Client: The target is a carbonic anhydrase from Candidatus Sungbacteria: MKIITTSLRGQHILASPSSLDHYTAQAFVLRCFDDRFYAAFKSFLKSQSITSLDHSSVAGGAKIIASPEKEGDRDFILREIEKSVMLHGTTRVMLFTHYDCGAYGGLVRFDGDEARQLAFHEKELSRAAGIIKERFPNLALETYFIDKEGIVRVK

The starting binder is a nanobody: QVQLQESGGGLVQPGGSLRLSCTASESDFRLAIMGWYRQISGKERELVARIVIGNGVADYSDSVKGRFTITRDNTKNTVYLQMNSLKRGDTAVYYCNANIFIRGYLIDIWGQGTQVTVSS

The predicted pose of the binder on its target:
């Protein structure tokens, strides 16, 4: 006879067991919630063999660090990174922005000039990186830009 | 100021065991990660083992998996490295490392090192 816990059994709209194993996070990842780039992001994780991560998805991605609408928003994300280190031993931070990002005003803000857009995002990613390096100098830091063709590592 | 106090090194024959300990001094900080690195003569410092203080998950280099075990005692801010089945190639200076948070900043702290010598 099978012994079954019945607290929520039969009420799941999807049966999908999850591992409850504790993990070490391979990275803390921050990207924009723009769904157009979700498939590329998932493919990126596979290409990097990232299977355990802590993940935040907010409007503008790394914008929340580089040029937040409110300073408290930056502080929130910095605390999330701290928690990723404290709880899951993160040693790496991956920051993303993307092509035609509405939080930045889209490609229209740059009059359709893709080179101006990229240059602007490179500066934003560089600023976000500087803030992270100052706060968390031991963390490996990687910055990325997602465009129509894929993901580019930005320096 | 945070300091790491290391102990437990020494001379041992191949196949023997040693237990290293590392204690972080009491102060106003939050301890995130502790671990051990080693420097084999003529080589760069390399990770041996690390443990996440918050969830107890440990990571090991391939060269020590199955032989070394890192454990924590959070009540004493102490980690231990149990080194079993020691080989001559384990001869090195072993350094305790801690990643700590002070006022939201992540800081990297190193011990002075302890010699482990595996020799017959």
């Amino acid at each position: 006879m099978k012994i079954i816990t019945t607290s929520l059994r039969g009420q799941h709209i999807l049966a999908s067991p999850s591992s409850l194993d504790h993990y070490t996070a391979q990275a803390f990842v921050l990207r924009c919630f723009d769904d157009r780039f979700y498939a590329a992001f998932k493919s990126f994780l596979k290409s990097q063999s990232i299977t355990s991560l802590d993940h935040s998805s907010v409007a503008g991605g790394a914008k929340i660090i580089a040029s937040p609408e409110k300073e408290g928003d930056r502080d929130f994300i910095l605390r999330e990174i701290e928690k990723s280190v404290m709880l899951h031993g993160t040693t790496r931070v991956m920051l993303f922005t993307h092509y035609d990002c509405g939080a930045y005003g889209g490609l229209v803000r740059f009059d359709g000039d893709e080179a101006r857009q990229l240059a602007f995002h490179e500066k934003e990613l560089s600023r976000a990186a500087g803030i992270i390096k100052e706060r968390f100098p031991n963390l490996a830091l990687e910055t990325y830009f997602i465009d129509k063709e894929g993901i580019v590592r930005v320096k | 100021q945070v300091q790491l106090q290391e102990s437990g090194g020494g001379l041992v024959q191949p196949g023997g065991s040693l237990r290293l300990s590392c204690t972080a001094s009491e102060s106003d900080f939050r301890l995130a990660i502790m671990g051990w690195y080693r420097q084999i003569s003529g080589k760069e410092r390399e990770l041996v083992a690390r443990i996440v203080i918050g969830n107890g998950v440990a990571d090991y280099s391939d060269s020590v998996k199955g032989r070394f075990t890192i454990t924590r005692d959070n009540t004493k801010n102490t980690v231990y490295l149990q080194m079993n089945s020691l080989k001559r190639g384990d001869t090195a200076v072993y350094y305790c490392n801690a990643n700590i948070f002070i006022r939201g900043y992540l800081i990297d702290i190193w011990g002075q090192g302890t010699q482990v010598t595996v020799s017959s």

Where do they meet?

Consultant: Numbering sequentially along each chain, the binder's CDR1 lies against target residues E82, M86 and G89. CDR2 covers the target's H22 to T24 loop and L87 to G89, while CDR3 reaches from the target helix bearing E82, V85 and M86 to the stretch from E134 to L139. All structures and binding outcomes here are computed predictions, with no experimental measurement behind them.

Client: Does I to H at position 107 favour or disfavour binding?

Consultant: It is predicted to favour binding, and this candidate becomes the incumbent, the design to beat. Both side chains at this CDR3 position only graze target N138. Histidine is more polar and may suit the edge of an interface, but the contacts don't explain the gain.

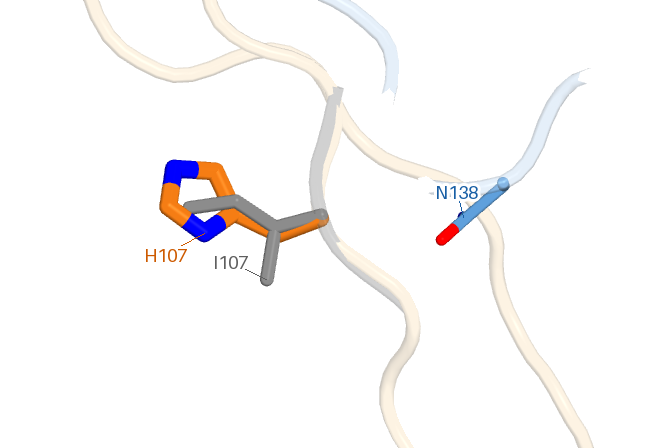
I to H at position 107 beside target N138, with the old side chain gray, the new one orange and target residues blue. Each close-up shows one of several predicted models, with close polar atoms joined by dashes; the text counts only contacts that most of the models share.

Client: Is the candidate with Y to R at position 105 a stronger binder than the incumbent?

Consultant: No, it is modelled as equivalent, so tyrosine stays. In CDR3, Y105 rests against target E134 and R135, whereas arginine hydrogen-bonds to the backbone of E134. One kind of contact seems to compensate for the other.

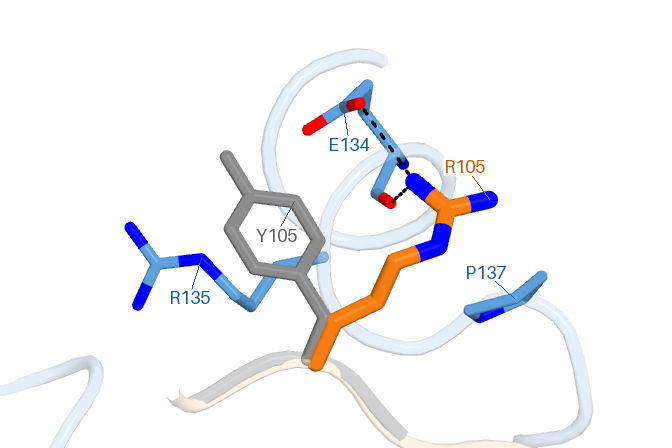
Y to R at position 105, with target E134, R135 and P137.

Client: Which direction does affinity move with A to F at position 32?

Consultant: Sharply downward in the prediction, and alanine is kept. This small CDR1 residue sits against target M86. The phenylalanine candidate cannot be placed reliably on the target, so there are no new contacts to read. Plausibly, a ring cannot fit where a methyl group does.

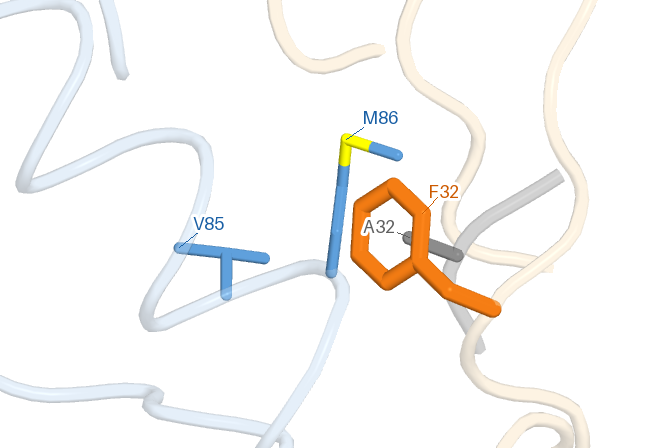
A to F at position 32, with target V85 and M86.

Client: Does I to V at position 33 represent an improvement?

Consultant: Yes, a predicted improvement, and it is carried forward. In CDR1, I33 presses on target G89, while valine only brushes V85 and G89. Its binder neighbour A32, however, gains contact with target V85. Removing one carbon may let the loop settle closer to the helix.

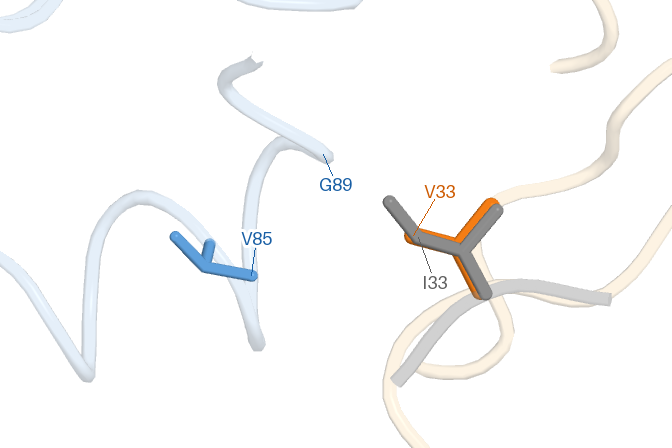
I to V at position 33, with target V85 and G89.

Client: Comment on three substitutions together: F to Y at position 29, G to A at position 54 and D to Q at position 108.

Consultant: Together they are expected to favour binding, and all three enter the incumbent. Position 29 in CDR1 has no lasting target contact either way. In CDR2, G54 skims target M86, whereas alanine rests on L87. In CDR3, glutamine touches target N138 more lightly than D108 does, and binder N99 gains a hydrogen bond to N138. The added methyl against a leucine is chemically sensible, but no single substitution can take the credit.

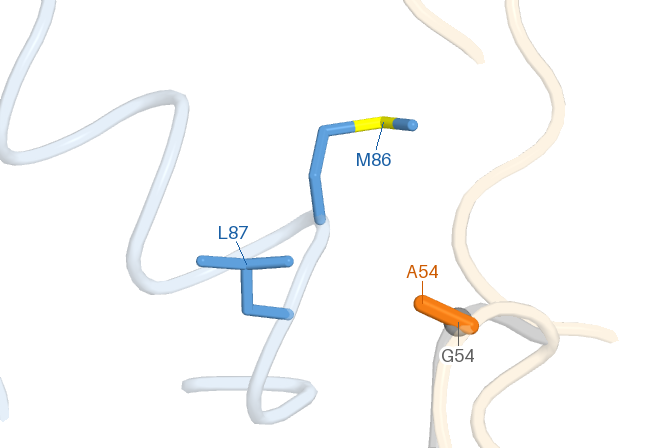
G to A at position 54, with target M86 and L87.

Client: Does F to R at position 101 make a stronger binder than the incumbent?

Consultant: No, a much weaker one by prediction, so phenylalanine remains. From CDR3, F101 lies across target E82, V85, M86 and F136. Arginine keeps E82 and M86 and forms a salt bridge with E82, but gives up V85 and F136. Binder L106 picks up target E82 and V85, yet binder R30 loses its own bridge to E82, binder V52 leaves target G89, and binder N55 loses its hydrogen bond to target L87. The new charge appears to displace an existing pairing while sacrificing hydrophobic contact.

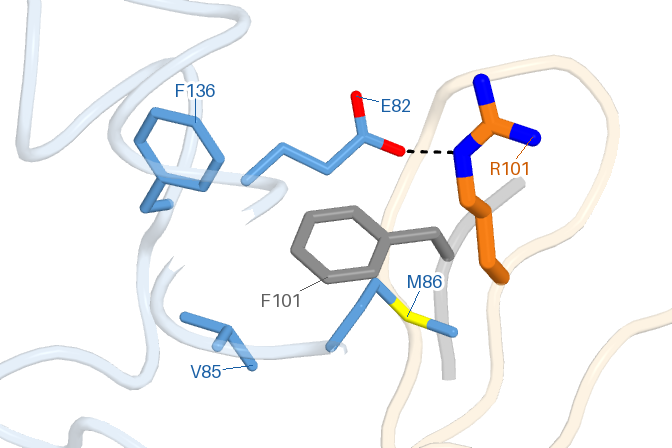
F to R at position 101, with target E82, V85, M86 and F136.

Client: Where does affinity go with L to W at position 31, A to I at position 32 and V to N at position 33?

Consultant: Far downward, as computed, and none is kept. In the incumbent's CDR1, L31 grazes target M86, A32 fits against V85 and M86, and V33 lightly touches V85 and G89. No dependable bound arrangement emerges for the candidate. Crowding at position 32 would agree with the phenylalanine result, though either other substitution could contribute.

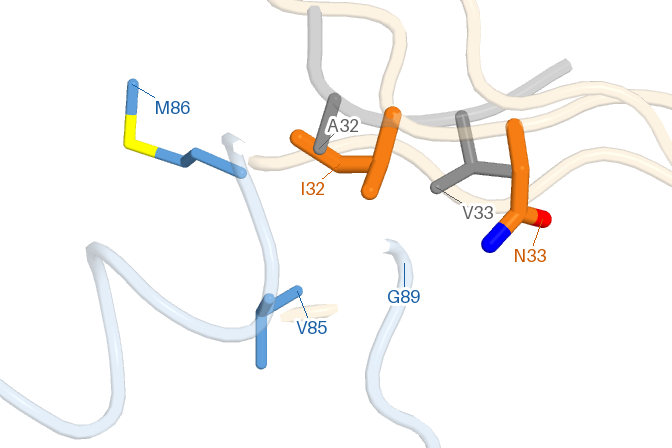
A to I at position 32 and V to N at position 33, with target V85, M86 and G89.

Client: Is L to W at position 106 an improvement?

Consultant: No, a large predicted regression, so leucine stays. This CDR3 residue nestles against target F136, N138 and L139, and its backbone hydrogen-bonds to that of R135. Tryptophan keeps the packing and reaches target V85, but the backbone bond disappears. Binder N99 also loses its bond to N138, and binder Y105 its contact with target E134. The bulky ring probably pushes the loop out of position.

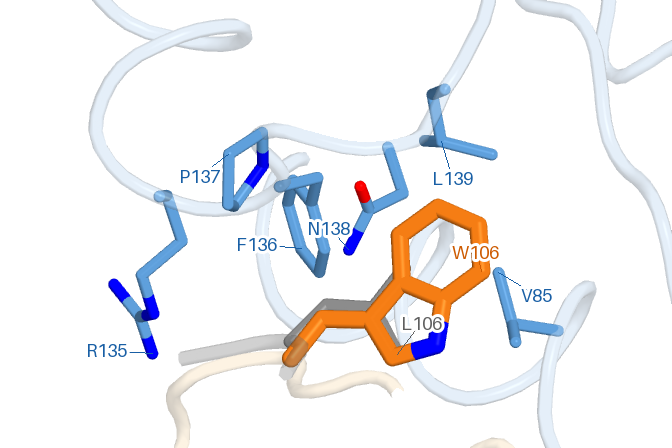
L to W at position 106, with target V85, R135, F136, P137, N138 and L139.

Client: Does A to M at position 54 favour or disfavour binding?

Consultant: It does neither in the prediction, and the incumbent stands. Alanine contacts target L87; methionine extends across both M86 and L87, while binder A32 loses touch with target V85. The extra hydrophobic contact in CDR2 may be offset by that loss in CDR1.

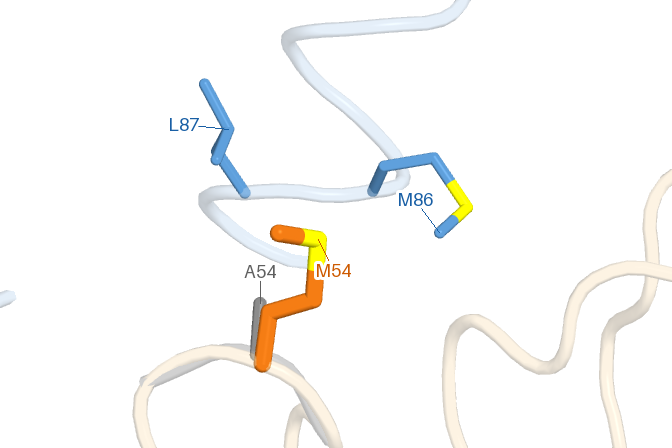
A to M at position 54, with target M86 and L87.

Client: Is the candidate with R to N at position 50 stronger than the incumbent?

Consultant: No, it is modelled as weaker and is set aside. R50 in CDR2 hydrogen-bonds to the backbone of target G89. Asparagine makes no persistent contact, presumably because it is too short. Binder V57 and D59 also stop packing against target T24, suggesting that the change unsettles neighbouring parts of CDR2.

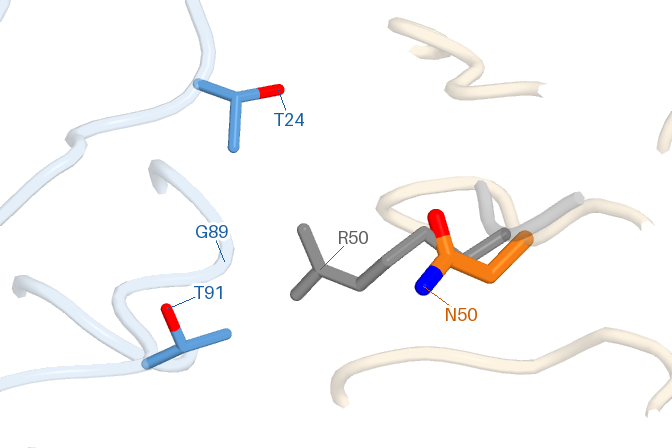
R to N at position 50, with target T24, G89 and T91.

Client: Which way does affinity move with F to N at position 101?

Consultant: Predicted affinity falls steeply, so F101 is retained. Asparagine hydrogen-bonds to target E82 and touches M86, but lacks the ring's contacts with V85 and F136. Although binder L106 gains target V85, binder A32, N99 and Y105 lose their respective links to target V85, N138 and E134. As with arginine, a polar bond to E82 seems poor compensation for uncovering a hydrophobic patch.

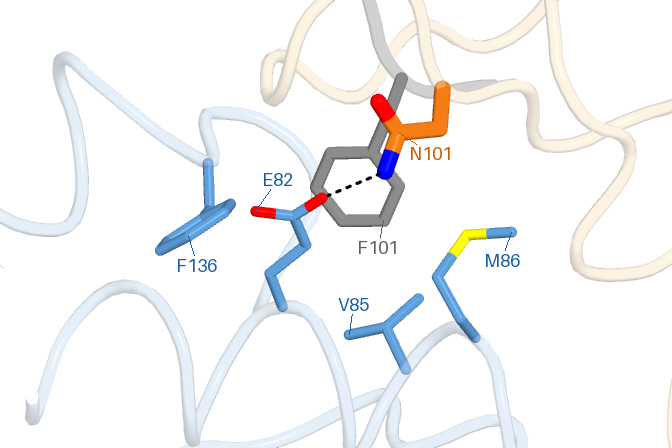
F to N at position 101, with target E82, V85, M86 and F136.

Client: Do V to N at position 33, V to A at position 57 and F to L at position 101 add up to an improvement?

Consultant: No, a computed regression, and the incumbent is unchanged. N33 skims target V85 and G89 much as valine does. A57 keeps target H22 and Y23 but drops T24, and L101 keeps target E82 and M86 but drops V85 and F136. Binder N55 gains a backbone hydrogen bond to target H22, while binder V52 loses target G89, and binder N99 and L106 lose their holds on target N138. Smaller side chains may leave the interface underfilled, but the three effects cannot be separated.

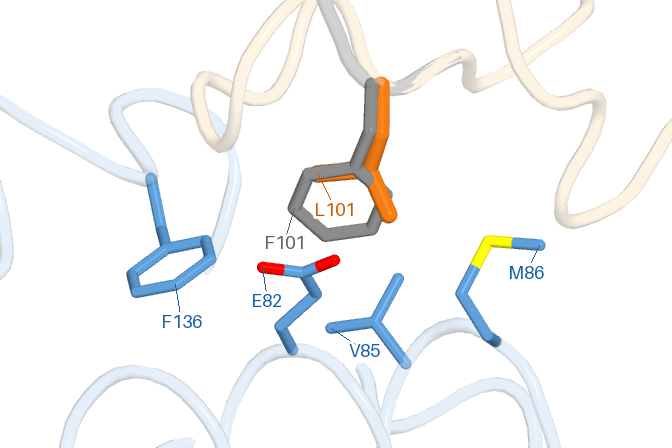
F to L at position 101, with target E82, V85, M86 and F136.

Client: Comment on whether R to K at position 50 favours binding.

Consultant: It is predicted to disfavour binding, so arginine stays. Lysine preserves the positive charge but only brushes target G89 and T91, without arginine's hydrogen bond to the G89 backbone. Taken with asparagine, this suggests that the position needs the reach and bonding geometry of arginine's guanidinium group.

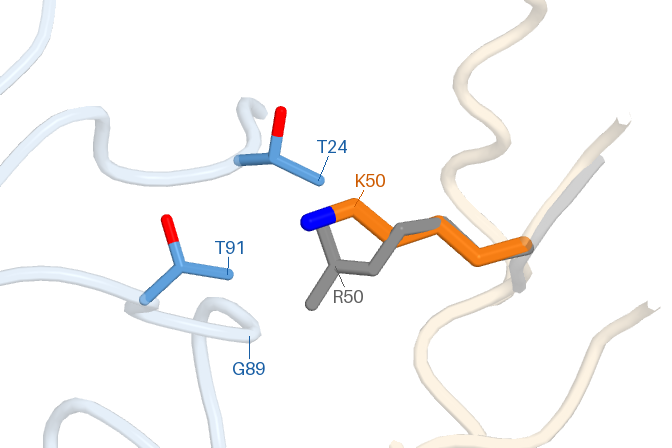
R to K at position 50, with target T24, G89 and T91.

Client: Does N to L at position 99 give a stronger binder?

Consultant: No, the two are expected to be about equivalent, and asparagine remains. In CDR3, N99 hydrogen-bonds to target N138. Leucine leans against that residue instead, while binder L106 loses contact with it. The hydrogen bond therefore looks replaceable.

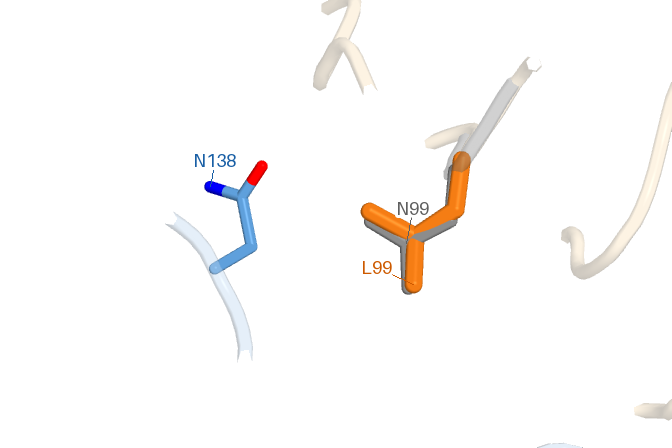
N to L at position 99, with target N138.

Client: In which direction does D to N at position 59 take affinity?

Consultant: Nowhere; modelled affinity stays about level, and aspartate is kept. Both residues at this CDR2 position hydrogen-bond to target T24 and sit against it. They are nearly the same shape and can each accept a bond from a hydroxyl, so the negative charge appears unnecessary.

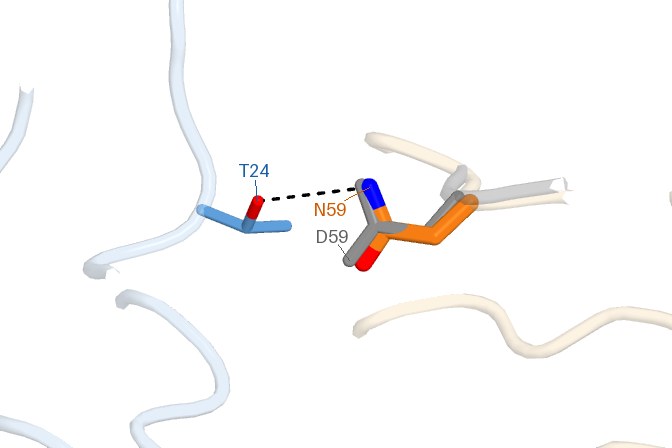
D to N at position 59, with target T24.

Client: Does D to Y at position 59 represent an improvement?

Consultant: No, a predicted regression, so it is not adopted. Tyrosine loses both the hydrogen bond and the packing with target T24 and finds no stable alternative. Since aspartate and asparagine both serve, the likely requirement is a short polar side chain.

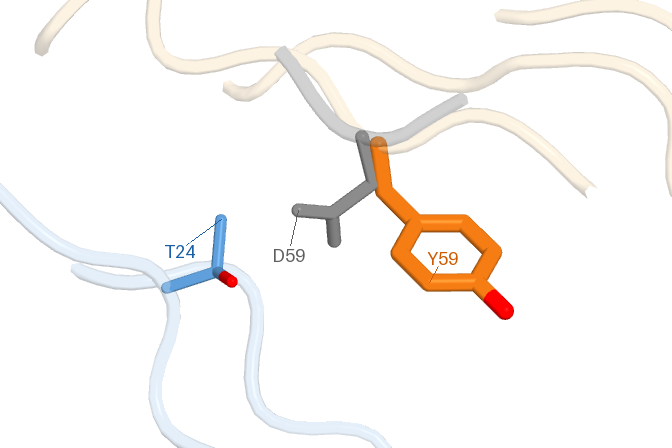
D to Y at position 59, with target T24.

Client: Does L to M at position 106 favour or disfavour binding?

Consultant: Neither, as computed, and leucine stays. Methionine reproduces leucine's contacts with target F136, N138 and L139 and its backbone bond to R135. Binder N99 loses its bond to N138 at no evident cost. Unlike tryptophan, a flexible hydrophobic residue of similar size seems to leave the backbone pairing undisturbed.

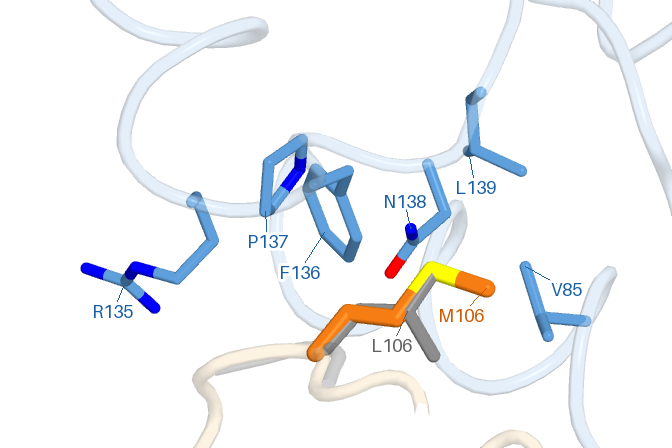
L to M at position 106, with target V85, R135, F136, P137, N138 and L139.

Client: Which design comes out best overall?

Consultant: The standing incumbent: QVQLQESGGGLVQPGGSLRLSCTASESDYRLAVMGWYRQISGKERELVARIVIANGVADYSDSVKGRFTITRDNTKNTVYLQMNSLKRGDTAVYYCNANIFIRGYLHQIWGQGTQVTVSS

It carries F to Y at position 29, I to V at position 33, G to A at position 54, I to H at position 107 and D to Q at position 108. It is predicted to bind far better than the starting nanobody, and its interface is modelled with confidence.

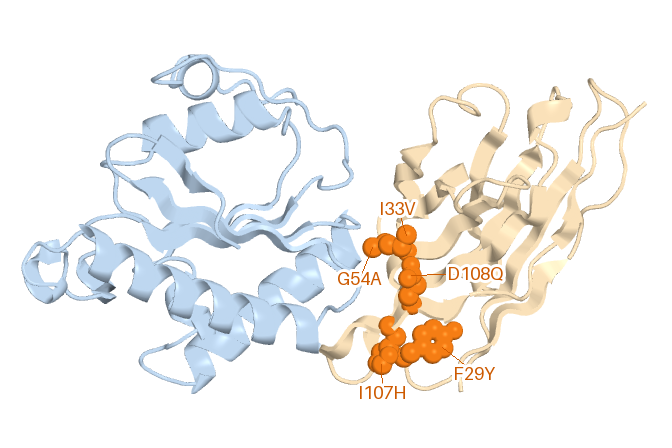
The whole final complex, with the target pale blue, the binder pale orange and side chains that differ from the start as orange spheres.

Client: So what does this target want from a binder?

Consultant: In CDR3, the predictions favour phenylalanine at position 101, covering target V85, M86 and F136, and leucine or methionine at 106, with its backbone bonded to target R135. In CDR1 they favour small residues facing the helix: alanine at 32, and valine over isoleucine at 33. In CDR2 they favour arginine at 50, reaching the backbone of target G89, and aspartate or asparagine at 59, meeting target T24.

The binder's R30 salt bridge, V52 packing and N55 hydrogen bonds also belong to the modelled interface, though no substitution tests them directly. Binder positions 54, 99 and 105 each tolerate a quite different side chain without benefit.

The predictions argue against bulky rings at binder positions 32, 59 and 106, shorter replacements for R50, and polar or charged residues at 101, even when these make a new bond to target E82.